The target is RNA polymerase II C-terminal domain phosphatase-like 3 (CPL3) from Arabidopsis thaliana. Its site combines helices, strands and loops, offering hydrophobic side chains, charged groups and exposed backbone.

Target sequence: FASQKLSLVLDIDHTLLNSAKFNEVESRHEEILRKKEEQDREKPYRHLFRFLHMGMWTKLRPGIWNFLEKASKLYELHLYTMGNKLYATEMAKLLDPKGVLFNGRVISKGDDGDPLDGDERVPKSKDLEGVMGMESSVVIIDDSVRVWPQHKMNLIAVERYLYFPCSRRQFGLLGPSLLEL

The binder is a 120-residue nanobody whose variable loops are called CDR1, CDR2 and CDR3.

Starting sequence: EVQLVESGGGLVQPGGSLTLSCAASGFTFSEEWLAWYRQAPGKKRELVAGIFSKGSTNYDDSVKGRFTISRDNAKNSVYLQMNSLRAEDTAVYYCARTETSTGEIQTNVWGQGTLVTVSS

Numbering runs sequentially along each chain shown, not by an antibody scheme. All structures and binding outcomes here are computed predictions, not assay results. Each variant is built on the current lead, the best design so far, and compared with it.

## Variant 1: I105G

Checked in silico, I105G looks like an upgrade on the starting design. In CDR3, I105 only grazes target M82 and V122, and glycine keeps a faint contact with M82. Nearby, binder E104 gains a salt bridge with target R146, and the binder's T102 backbone gains a hydrogen bond to target Q170. Removing a bulky, little-used side chain may let the loop settle more comfortably. I105G is carried forward.

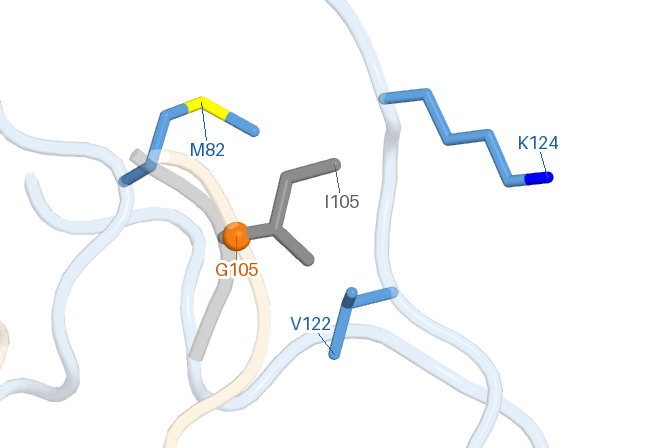
I105G, with the old side chain in gray, the new residue in orange, and target M82, V122 and K124 in blue. Each close-up shows one of several predicted models, with close polar atoms joined by dashes; the text counts only contacts that most of the models share.

## Variant 2: G50A

The affinity of G50A is estimated to be far lower than that of the current lead. G50, in CDR2, lies just within reach of target L86. With alanine, the complex cannot be modelled reliably, so no contacts explain the loss. G50 stays.

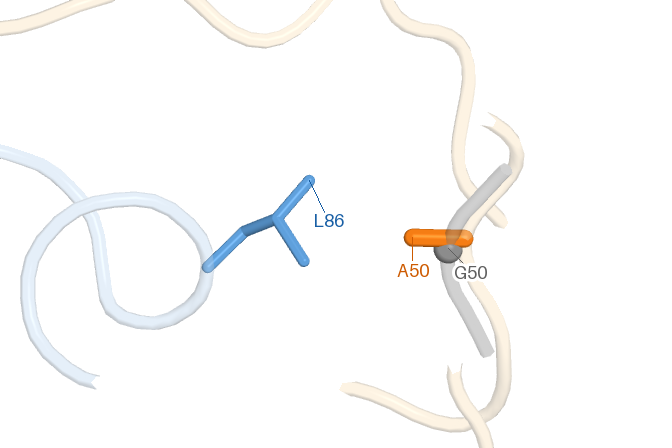
G50A beside target L86.

## Variant 3: F52Y+K54G

With F52Y+K54G, predicted recognition of the target improves. In CDR2, Y52 keeps the phenylalanine's packing against target H53, M54, L86 and E90, while adding hydrogen bonds to E90 and the L86 backbone. Position 54 trades packing on target L52 and H53 for a backbone-to-backbone hydrogen bond with H53.

Binder S53 also bonds to the backbone of target M54, although binder N108 loses its bonds to target N84 and D111. A better polar fit along CDR2 plausibly explains the gain, but neither mutation is tested alone. Both are carried forward.

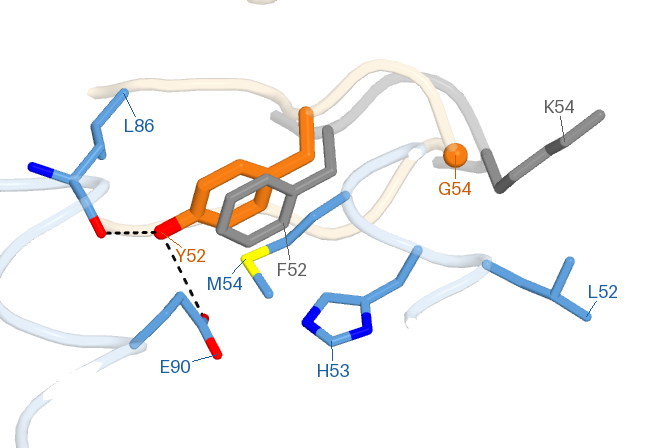
F52Y+K54G with target L52, H53, M54, L86 and E90.

## Variant 4: S101K+N108T

S101K+N108T is predicted to bind about as well as the current lead. In CDR3, S101 has no stable partner, whereas lysine lies against target S19 and Y87 and hydrogen-bonds to Q170 and the S19 backbone. T108 gives up the asparagine's bond to the backbone of target G110. Gains and losses may cancel, and neither mutation is kept.

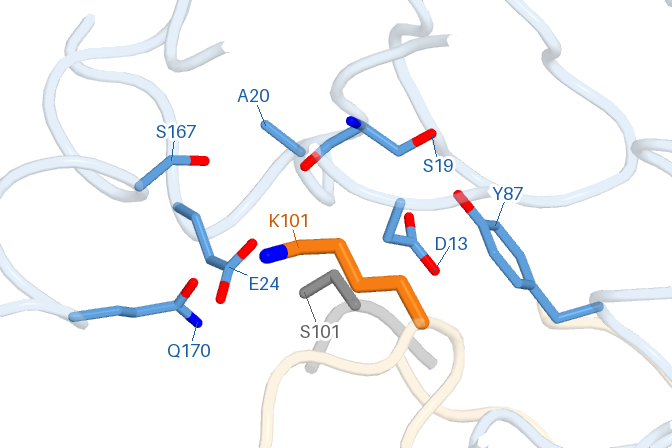
S101K amid target residues including S19, Y87 and Q170.

## Variant 5: G50A+Y52F

In silico, G50A+Y52F looks like a large downgrade. F52 preserves the ring's packing but loses the hydrogen bonds to target E90 and L86. A50 now presses on target L86, while binder framework residue L47 loses contact with target K85 and L86. Since G50A also fares badly alone, the added methyl probably disturbs the fit around this helix; the missing hydroxyl may add to the cost. The lead is unchanged.

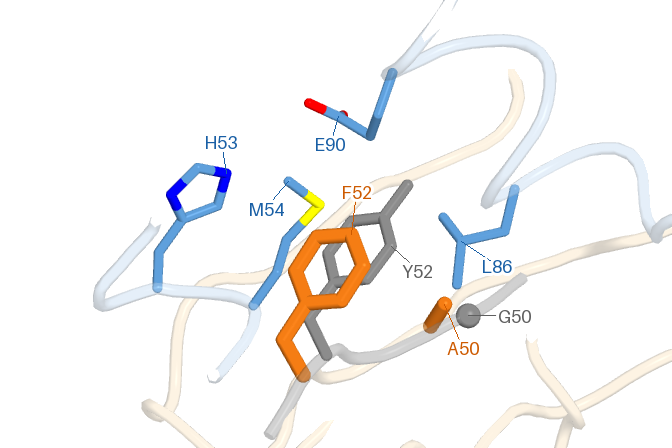
G50A+Y52F with target H53, M54, L86 and E90.

## Variant 6: T100V

Estimated affinity for T100V falls far below that of the current lead. T100, in CDR3, rests against target Y87, and the valine variant yields no trustworthy pose to compare. Valine has nearly the same shape but replaces a hydroxyl with a methyl, which suggests that polarity matters here. T100 stays.

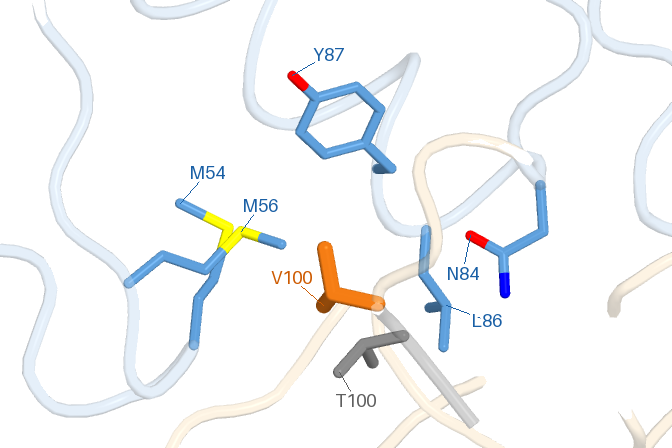
T100V, with the old binder laid onto the new pose, near target M54, M56, N84, L86 and Y87.

## Variant 7: Y52N

With Y52N, modelled recognition is far poorer. Tyrosine both hydrogen-bonds to the target and covers its H53, M54, L86 and E90. The asparagine variant cannot be placed with confidence, but a short amide is presumably unable to fill the space of an aromatic ring. Y52 stays.

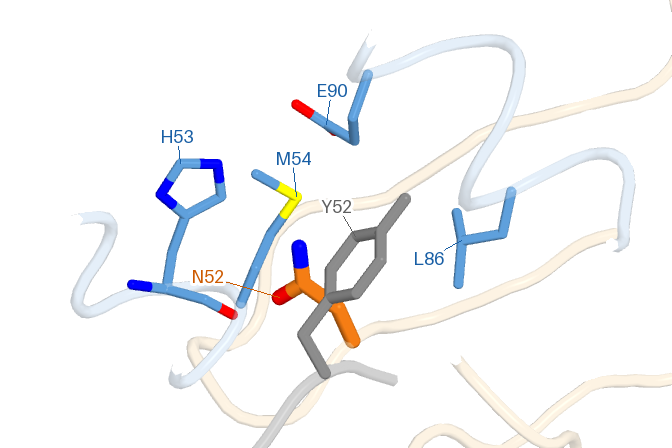
Y52N with target H53, M54, L86 and E90.

## Variant 8: Y52L+Q106L

Y52L+Q106L is expected to be a worse binder than the current lead. L52 still meets target H53, M54 and E90, but loses L86 and the tyrosine's hydrogen bonds. In CDR3, Q106 bonds to the backbone of target N84; leucine instead lies against target G113, V122 and K124, its backbone bonding to R121 and V122. The new contacts apparently fail to repay the losses, though either mutation could be responsible. Neither is kept.

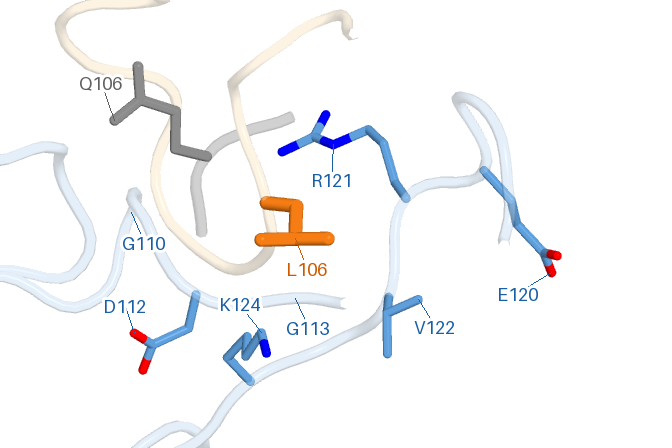
Q106L amid target residues including G113, R121, V122 and K124.

## Variant 9: Q106Y+N108D

Checked computationally, Q106Y+N108D looks like a large upgrade. Y106 gives up the glutamine's hydrogen bond and only brushes target M82, G83, N84 and G110. Position 108 exchanges a bond to the backbone of target G110 for one from its own backbone to target R121.

The pose shifts: the backbone of binder G103 bonds to target Y87, and binder E104 settles against target D13 despite their like charges. The mutated side chains' contacts do not explain the gain, which may come from reseating CDR3 as a whole. Both mutations are carried forward.

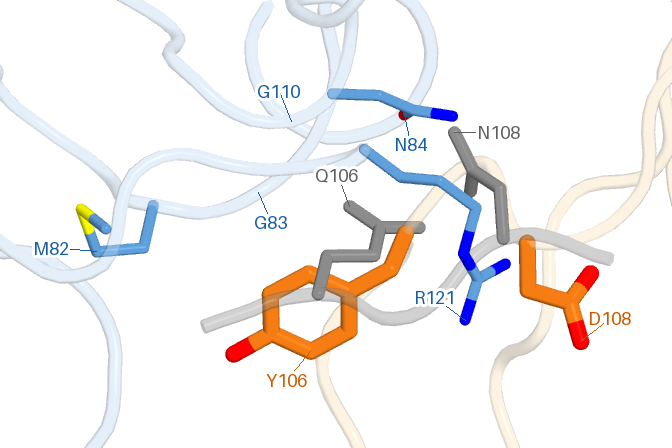
Q106Y+N108D with target M82, G83, N84, G110 and R121.

## Variant 10: T102K+G103S

The affinity of T102K+G103S is estimated to be lower than the current lead's. T102 sits against target Q170, which lysine scarcely reaches. S103 retains the backbone bond to target Y87 and adds contact with S19. However, binder E104 loses hydrogen bonds to target T81 and the G83 backbone, suggesting that the pair unsettles this stretch of CDR3. Neither is kept.

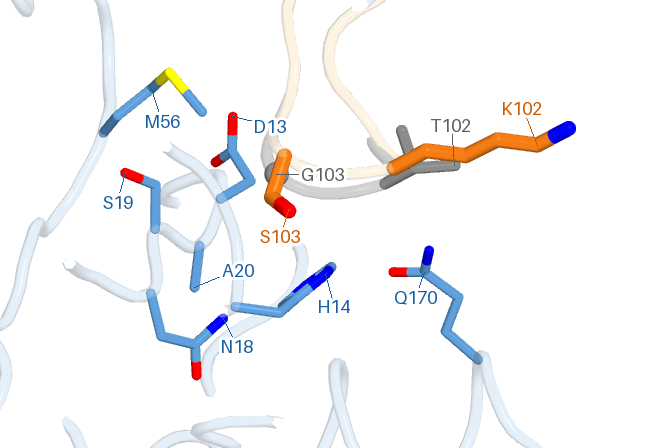
T102K+G103S amid target residues including D13, S19 and Q170.

## Variant 11: N58W+G105L

With N58W+G105L, predicted recognition is about unchanged. In CDR2, tryptophan extends the asparagine's contact with target L86 to K85. L105 keeps the glycine's backbone bond to target N84 and adds packing against M56 and Y87. Meanwhile, binder T100, G103 and E104 lose contacts with target M56, Y87 and T81, respectively. The larger side chains seem to swap one set of interactions for another, and the lead stands.

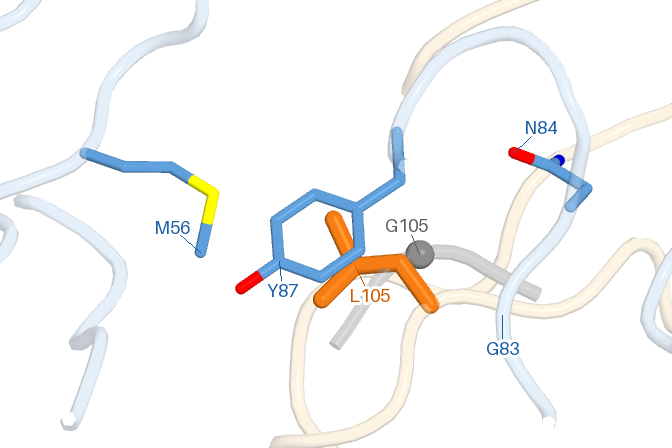
G105L with target M56, G83, N84 and Y87.

## Variant 12: D108Y

Modelled in the complex, D108Y looks like a large downgrade. The backbone bond to target R121 gives way to packing and hydrogen bonds with target G110 and D111, plus a backbone bond to E120. The pose shifts, and binder G103 loses its bond to target Y87. A residue can thus gain contacts while the design suffers, here perhaps because the ring displaces the rest of CDR3. D108 stays.

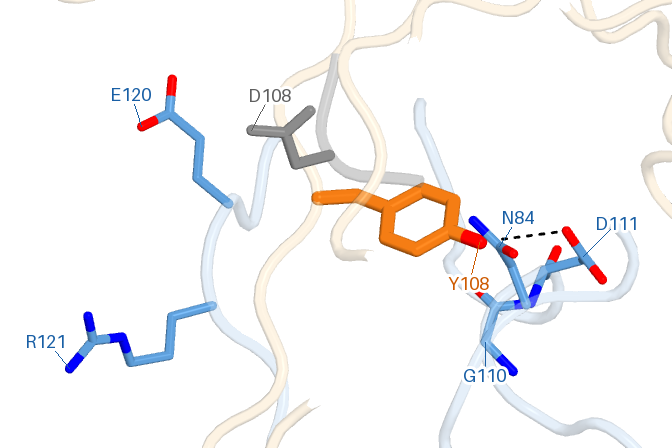
D108Y with target N84, G110, D111, E120 and R121.

## Variant 13: T100S

T100S has a far lower estimated affinity than the current lead. In this lead, T100 packs against target M56; serine merely skims target K21 and E24. Binder T98 also loses its bond to target N84, and binder E104 its bonds to target T81 and G83. Serine keeps the hydroxyl and valine the branched shape, yet both fare badly, so the position appears to need both features. T100 stays.

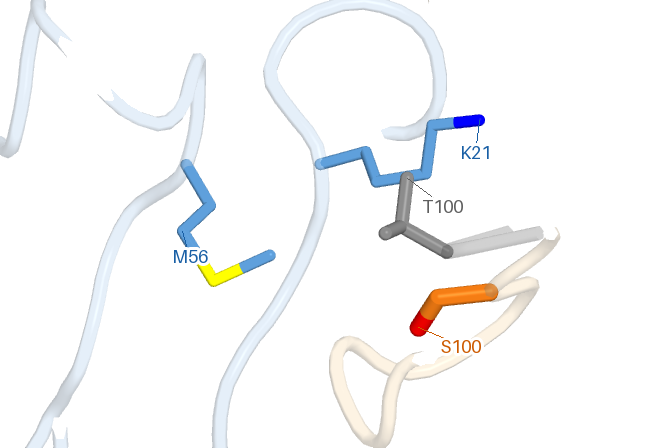
T100S with target K21 and M56.

## Variant 14: T100S+G105N

T100S+G105N is predicted to be a far worse binder than the current lead. No dependable pose shows what becomes of T100's contact with target M56 or G105's backbone bond to target N84. T100S alone could account for the loss, leaving the effect of G105N unknown. Neither is kept.

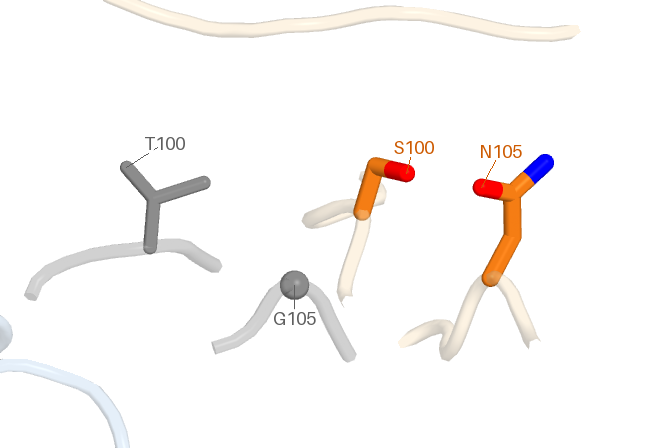
T100S+G105N, with the old binder laid onto the new pose and no target residue close enough to draw.

## What the predictions favor

The best design is variant 9, which carries F52Y+K54G+I105G+Q106Y+N108D. It is predicted to bind far better than the start, with a confidently modelled interface.

Final sequence: EVQLVESGGGLVQPGGSLTLSCAASGFTFSEEWLAWYRQAPGKKRELVAGIYSGGSTNYDDSVKGRFTISRDNAKNSVYLQMNSLRAEDTAVYYCARTETSTGEGYTDVWGQGTLVTVSS

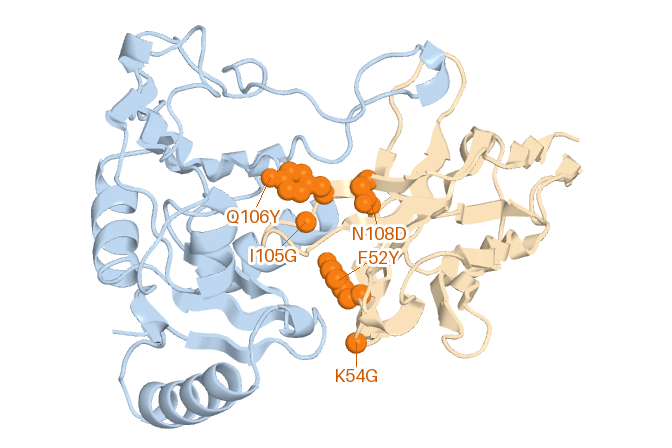
The final complex, with the target in pale blue, the binder in pale orange and side chains that differ from the start as orange spheres.

The predictions favor aromatic cover for the target patch around M54 and L86, supplied by binder W33 and Y52, whose hydroxyl also reaches target E90. Binder G54 accompanies Y52, pairing with the backbone of target H53. Framework residues Y37, R45 and L47 meet target D111, P115 and L86, respectively, though they, like W33, are never varied.

In CDR3, the models favor a small, branched, polar threonine at 100, glycine over isoleucine at 105, and Y106 together with D108. This loop relies heavily on hydrogen bonds to target T81, G83, N84, Y87 and G110. The binder changes to avoid are adding even a methyl at 50, removing the ring at 52, replacing T100, placing tyrosine at 108 and combining K102 with S103. Extra bulk at 58 and 105 together is tolerated, but brings no predicted gain.